User: The target is a putative bacterial ADP-ribose pyrophosphatase.

Target sequence: MAVTDKDLDKELVEEKISSEDIFDGNLLHVKRDTVKLPSGNEATREWIKHPGASAVIPVTEDGQVILVKQYRYPIGRITLEIPAGKLDAPDEDPLYCATRELSEETGYEADSITKLTTVATTVGFSNEYIHIYAAEGLKAGKQHTDEDEFINVVKMPLEKAVELVLNGEIYDAKSVTAILMLERSRREK

Starting minibinder: VTEEEFLRVIEEAERAVKESGNKKLYRRFLRFKKSLTPKNADFYHEIFKYLIKEARRRLRAQQ

Computed backbone of the complex, before any changes:
């Protein structure tokens, strides 16, 4: 029954009373809000404001996927990921973002880029959403990364990428999602 | 979209990115234009429209 459940869901809502910017860095924009709970009591909610991002899994006609390696300073490791980047502004179109990030990080251009899904990465303390796409009709070109970006391009069969997800060697959330969704969509056809 | 409308959008995109003075946007325009084929024209038509928006947004931010 959807109507009664929706009425109960409305009673979960918290209402913003006030918001304070407690750290405003180049990357992290940390807020501390006072909210009104469903009970009527006040509580504190600390969270990170994020513009969102797009990610794209490029797939060749013969079933290879194109991934990238880069160093992720916060976890101190080189990761294997799908190409991705932050939206330059909250109103940047996620498809355009995916298109430009594919080109810049890997040098590949695509004939088409289609939506797979959207994921919220850290619902407990941020509003980051990643819009995830698949790219097809690939043409190779030159990588054009930013001056402070260092990215290596890796190709492998989709089946190998799935294996790496299943054995924990690929653990970046957007990449796990994209690889498994792409594999699932290909099994249905 | 008509071929005439599509060509107009490409010309507008080139003008907008040149006026913005942003070298990175101009390189994006050139790469997108080089990637264009009859088969992917509808896809790139949308991409060029967003490139125009982005170029104009950056120009306005310069005041």
């Amino acid at each position: 029954m959807a109507v009664t459940d929706k009425d109960l869901d409305k009673e979960l809502v918290e209402e913003k009373i006030s918001s304070e910017d407690i750290f405003d860095g180049n990357l992290l924009h940390v807020k501390r809000d006072t909210v009104k709970l469903p009970s009527g009591n006040e509580a504190t909610r600390e969270w990170i404001k994020h513009p969102g991002a797009s990610a794209v899994i490029p797939v060749t006609e013969d079933g290879q996927v194109i991934l990238v390696k880069q160093y992720r300073y916060p976890i101190g490791r080189i990761t294997l990921e799908i190409p991705a980047g932050k939206l330059d502004a909250p109103d940047e179109d996620p498809l355009y973002c995916a298109t430009r990030e594919l080109s810049e990080e890997t040098g590949y251009e695509a004939d088409s880029i289609t939506k797979l899904t959207t994921v919220a990465t850290t619902v407990g303390f941020s509003n980051e959403y990643i819009h995830i796409y698949a790219a097809e009709g690939l043409k190779a070109g030159k990588q054009h990364t930013d001056e402070d970006e260092f990215i290596n391009v890796v190709k492998m069969p989709l089946e190998k990428a799935v294996e790496l997800v299943l054995n924990g060697e690929i653990y970046d959330a957007k990449s796990v999602t994209a690889i498994l969704m792409l594999e699932r969509s290909r099994r249905e056809k | 979209v008509t071929e005439e409308e599509f060509l107009r959008v490409i010309e507008e995109a080139e003008r907008a990115v040149k006026e913005s003075g942003n070298k990175k946007l101009y390189r994006r325009f050139l790469r997108f234009k080089k990637s264009l084929t009859p088969k992917n024209a509808d896809f790139y038509h949308e991409i060029f429209k967003y490139l125009i928006k982005e170029a104009r947004r950056r120009l306005r931010a310069q005041q």

Expert: All structures and binding outcomes here are computed predictions, not measurements.

User: The first round is K24Y/R31T, in the binder's second helix. Lys24 forms a salt bridge with target Asp146, while Arg31 pairs with target Glu109 and rests against His144. Does K24Y/R31T improve binding, or is it a liability?

Expert: It's a predicted liability, so the starting design remains the current lead. The variant cannot be placed reliably on the target. Losing the salt bridges may be the cause, but this round cannot separate the mutations.

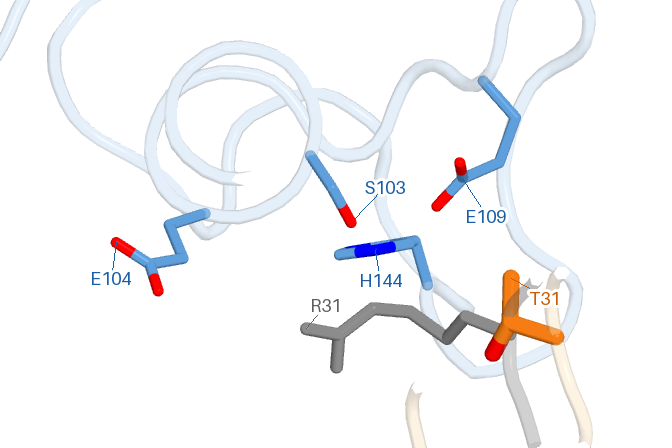
R31T is shown with the old side chain in gray, the new one in orange, and target Ser103, Glu104, Glu109 and His144 in blue. Dashes in these pictures mark polar contacts in a single prediction; some don't hold up in repeat predictions, and the text doesn't count them.

User: R31T/F32R changes the same arginine and its neighbor Phe32, which lies against target Thr99. Is that a gain, a loss, or neutral?

Expert: A large predicted loss, and the lead is unchanged. No dependable bound arrangement emerges. A charged side chain may be a poor substitute for the nonpolar ring, though either mutation could contribute.

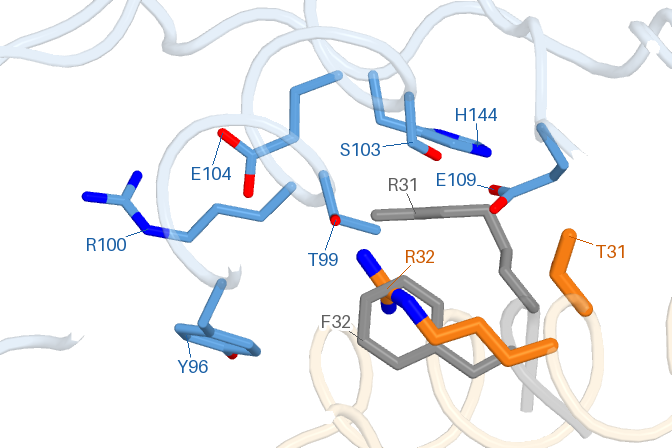
R31T/F32R is shown with target Tyr96, Thr99, Arg100, Glu109 and His144.

User: Phe43, in the binder's third helix, touches target Leu95, Thr99 and the strand from Asp111 to Ile113. Is F43W harmful or helpful to the complex?

Expert: Harmful, the predictions say, so Phe43 stays. The new contacts are uncertain, but tryptophan may be too bulky for this spot between the target's helix and strand.

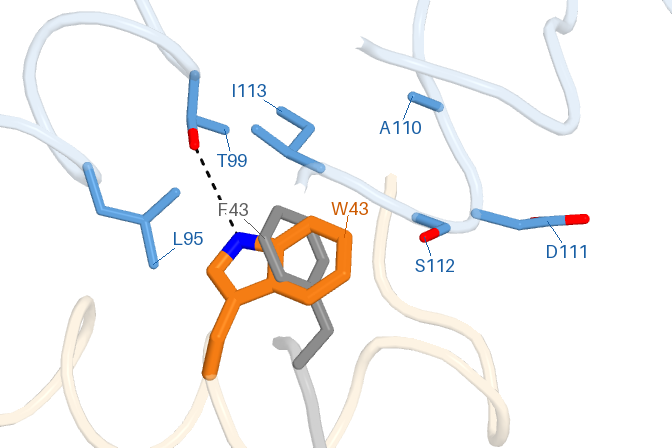
F43W is shown with target Leu95, Thr99 and Ala110 through Ile113.

User: R31N/F43N replaces that same phenylalanine, along with the arginine that meets target Glu109 and His144. Give me a call: keep, cut, or indifferent?

Expert: Cut; predicted binding worsens. There is no trustworthy complex to inspect. Short, polar asparagine probably reproduces neither the ring's packing nor the arginine's charge pairing, though their shares of the loss are unknown.

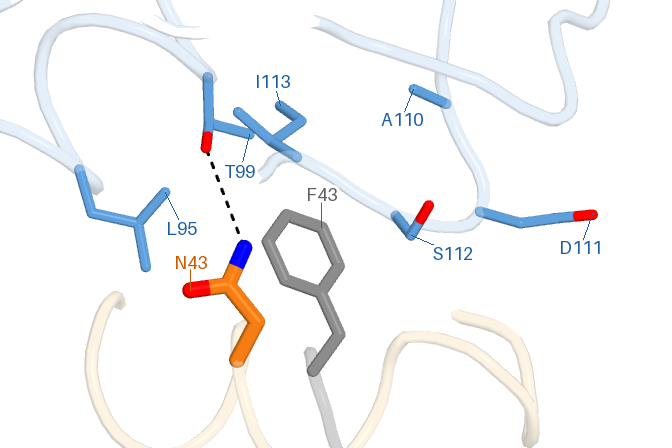
F43N is shown with target Leu95, Thr99 and Ala110 through Ile113.

User: F32H alone changes the binder ring that lies on target Thr99. Does it sacrifice binding strength?

Expert: Yes, predicted strength falls sharply, and the mutation is dropped. How this variant would sit is unclear. Histidine is smaller and more polar than phenylalanine, which suggests that position 32 needs a substantial nonpolar face. That would also fit the result with arginine there.

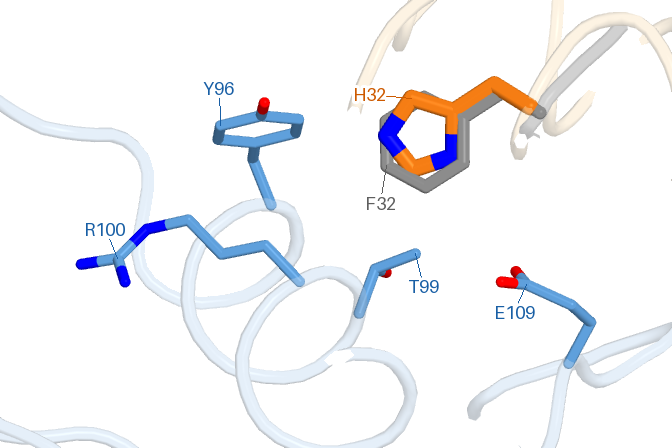
F32H is shown with target Tyr96, Thr99, Arg100 and Glu109.

User: Tyr50, in the binder's third helix, hydrogen-bonds to target Asp93 and leans on both it and Tyr96. With Y50L, is binding tightened or loosened?

Expert: Tightened greatly, by the look of the prediction, and this becomes the current lead. Leu50 gives up the hydrogen bond but nestles against target Asp93, Leu95 and Tyr96. A compact hydrophobic side chain may fit better where the target's loop meets its helix. The gain comes even though binder Phe43 loses target Leu95, binder Ile47 loses target Tyr96, and binder Glu54 now lies near the like charge of target Glu92.

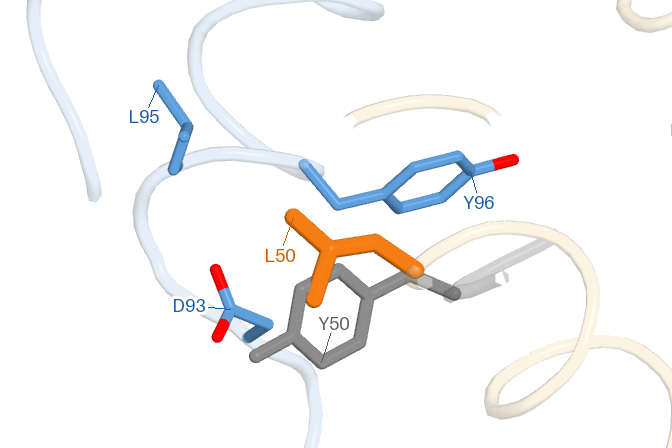
Y50L is shown with target Asp93, Leu95 and Tyr96.

User: Ser20, in the binder's first helix, has no lasting contact with the target, while Phe32 now touches target Tyr96 and Thr99. Does S20T/F32W improve binding, or is it a liability?

Expert: It improves predicted binding, and both mutations join the lead. Trp32 keeps the old contacts, reaches target Arg100 and hydrogen-bonds to Glu109. Its indole offers an NH donor together with a broad nonpolar face that histidine lacks. Binder Thr20 still makes no consistent contact, so F32W is the likelier contributor, but it is not tested alone.

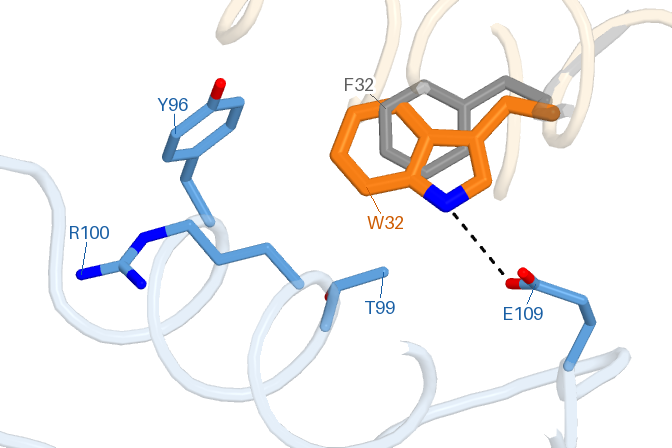
F32W is shown with target Tyr96, Thr99, Arg100 and Glu109.

User: In the binder's third helix, Ile47 sits against target Leu95 and Thr99, and Leu51 against target Tyr96. Label I47M/L51V as gain, loss, or neutral.

Expert: Neutral in the predictions, so the lead stands. Met47 adds contact with target Tyr96, while the shorter Val51 only grazes that ring. Binder Arg57 also meets target Asp91. Packing gained at one position may offset packing lost at the other.

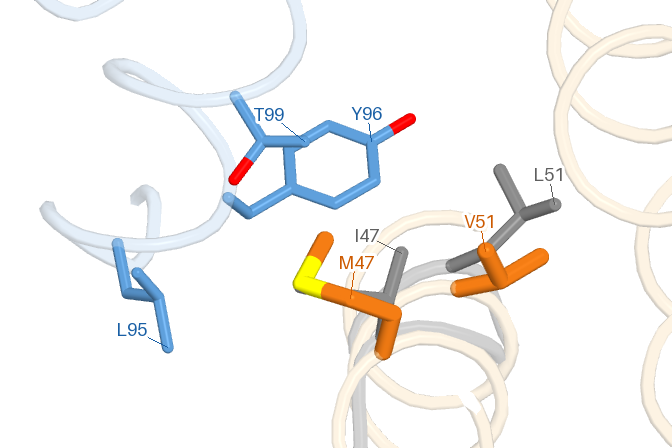
I47M/L51V is shown with target Leu95, Tyr96 and Thr99.

User: Further along that helix, binder Glu54 touches target Tyr96 and sits near the negative charge of Asp88. Is E54D harmful or helpful?

Expert: Helpful to computed binding, and it is carried forward. Asp54 stays against target Tyr96 and adds a hydrogen bond to it, although binder Leu50 loses target Leu95. The shorter side chain no longer lies close to target Asp88, so it plausibly eases repulsion while positioning its carboxylate better for the tyrosine.

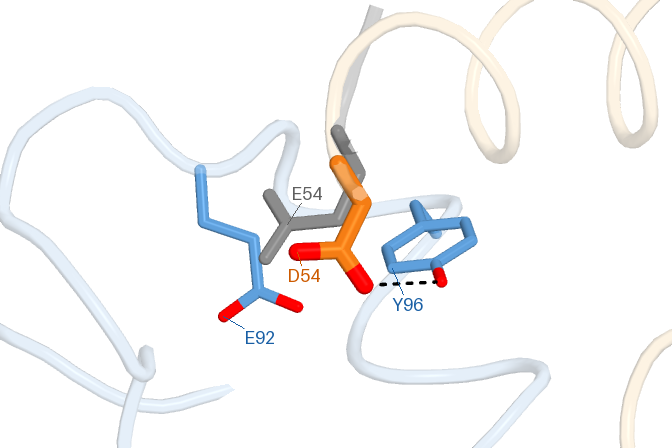
E54D is shown with target Glu92 and Tyr96.

User: What about I47M alone, replacing the isoleucine on target Leu95 and Thr99: keep, cut, or indifferent?

Expert: Indifferent; predicted binding is flat, and Ile47 stays. Methionine touches the same residues, and binder Phe43 picks up target Thr99. This patch seems to accept either hydrophobic side chain.

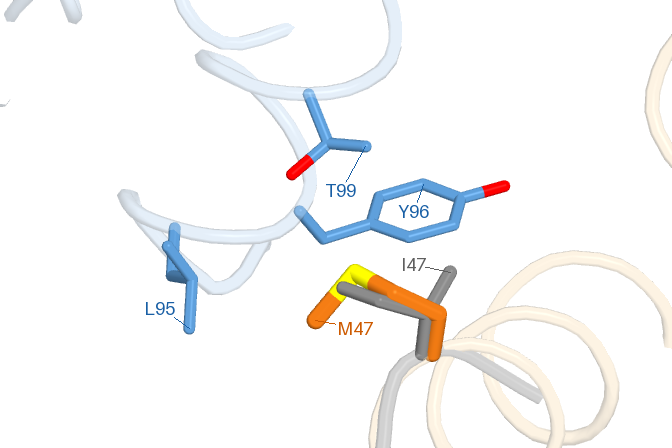
I47M is shown with target Leu95, Tyr96 and Thr99.

User: In the current lead, Arg31 rests on target His144 and hydrogen-bonds to it. Does R31T alone sacrifice binding strength?

Expert: No, modelled strength is preserved, though the lead keeps Arg31. Thr31 touches target Glu109, and binder Arg27 settles against target His144, perhaps compensating. This casts suspicion on K24Y and F32R in the earlier pairs, but only tentatively, since Arg31 has a salt bridge to lose in the starting design.

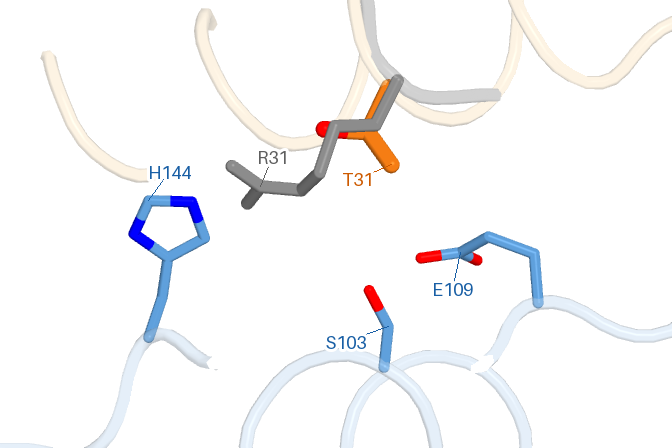
R31T is shown with target Ser103, Glu109 and His144.

User: Tyr44, in the binder's third helix, hydrogen-bonds to the backbone of target Ala110. With Y44W, is binding tightened or loosened?

Expert: Seemingly neither, going by the prediction, so Tyr44 remains. Tryptophan keeps the backbone bond and adds contact with target Thr99, while binder Ser35 meets target Glu109. Both aromatic side chains can donate a hydrogen bond, which may matter more here than extra surface.

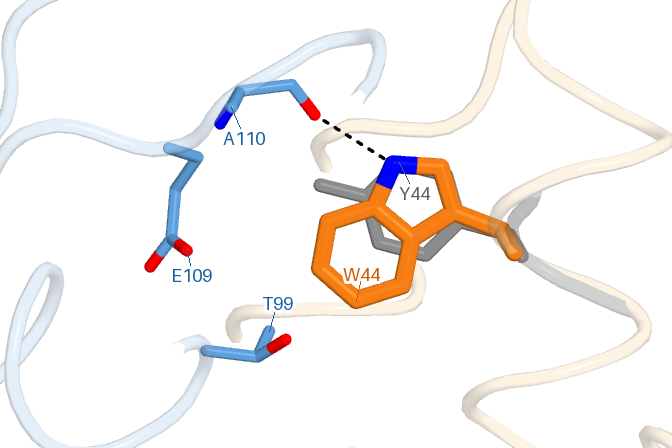
Y44W is shown with target Thr99, Glu109 and Ala110.

User: Arg28, in the binder's second helix, forms a salt bridge with target Glu104, hydrogen-bonds to Tyr96 and lies against the similarly charged Arg100. Asn40, in a binder loop, touches and hydrogen-bonds to target Asp111. Does R28W/N40V improve binding, or is it a liability?

Expert: It's a severe predicted liability, and neither mutation is kept. Trp28 touches the same target residues and hydrogen-bonds to Glu104, but the salt bridge and the bond to Tyr96 are gone. Val40 touches target Asp111 without a hydrogen bond. Binder Arg31 shifts to bond with target Ser103 and the Lys142 backbone, leaving binder Arg27 to rest on target His144. The lost polar interactions probably outweigh these additions, though either mutation could be responsible.

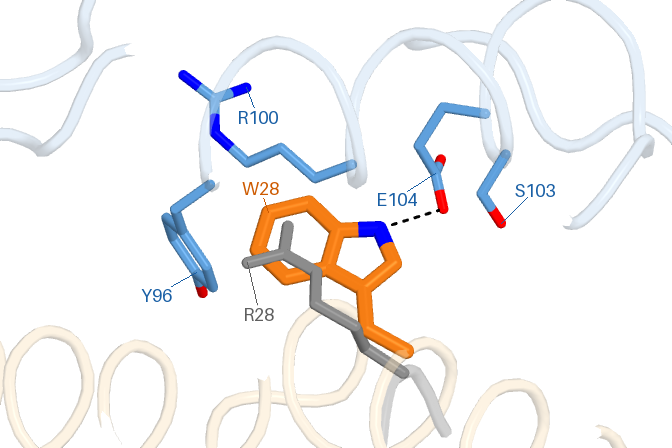
R28W is shown with target Tyr96, Arg100, Ser103 and Glu104.

User: N40Y changes only that asparagine bonded to target Asp111. Gain, loss, or neutral?

Expert: A predicted loss, so Asn40 stays. Tyr40 touches target Asp111 but makes no hydrogen bond, and binder Phe43 loses target Ser112. Binder Tyr44 now bonds to target Asp111 and binder Ser35 meets target Glu109, apparently without making up the difference. A small polar side chain seems to suit this loop, consistent with the valine variant.

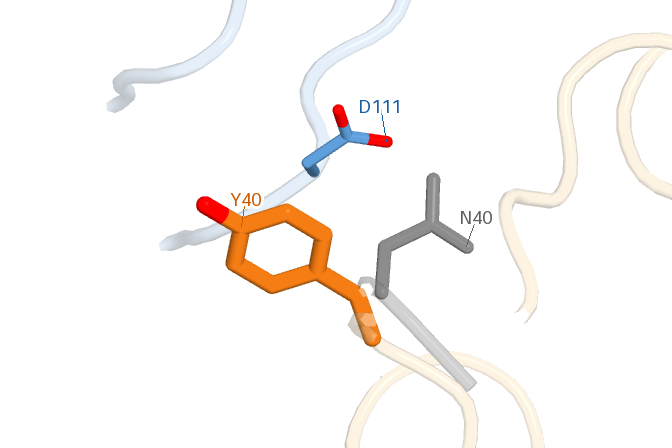
N40Y is shown with target Asp111.

User: Binder Lys24 forms a salt bridge with target Asp146. Is K24R harmful or helpful?

Expert: Neither; it is predicted to be roughly neutral, and the lead keeps lysine. Arg24 makes the same salt bridge, suggesting that either positive side chain serves.

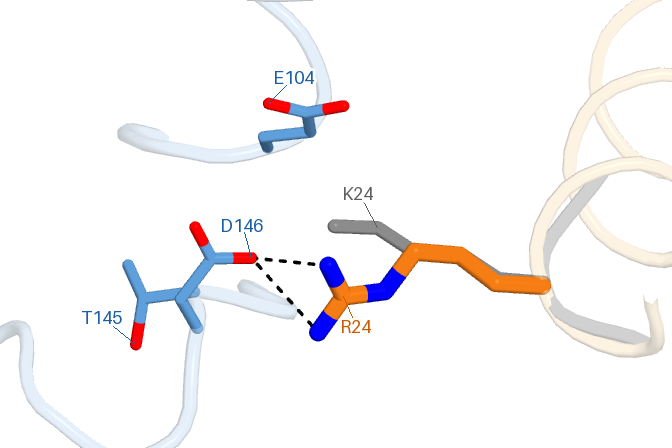
K24R is shown with target Glu104, Thr145 and Asp146.

User: Which design comes out best overall?

Expert: The one carrying S20T/F32W/Y50L/E54D. It is predicted to bind far better than the start, and its interface is modelled with confidence.

Final sequence: VTEEEFLRVIEEAERAVKETGNKKLYRRFLRWKKSLTPKNADFYHEIFKLLIKDARRRLRAQQ

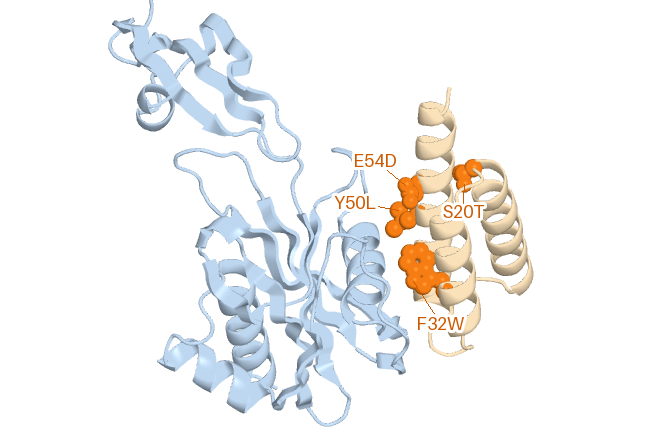
The whole final complex is shown with the target in pale blue, the binder in pale orange, and the side chains changed by S20T/F32W/Y50L/E54D as orange spheres.

User: What does this target want from a binder?

Expert: The predictions favor hydrophobic packing along the target helix bearing Leu95, Tyr96 and Thr99. On the binder, that means a large aromatic at 32, probably best as tryptophan, leucine over tyrosine at 50, and isoleucine or methionine at 47, with Leu51 alongside. Against the target's strand, they favor phenylalanine at binder position 43 and an aromatic hydrogen-bond donor at 44.

Around that core, they favor matched polar partners: binder Asp54 for target Tyr96, binder Asn40 for target Asp111, probably binder Arg28 for target Glu104, and a positive residue at binder position 24 for target Asp146. Binder Arg58 also pairs with target Asp88, though no round tests it, and binder position 31 tolerates threonine in the final design.

They argue against histidine and probably arginine at 32, tryptophan and possibly asparagine at 43, giving up the hydrogen bond at 40, and a longer acid at 54 that reaches toward the target's acidic loop. Added contacts alone do not reliably improve predicted binding.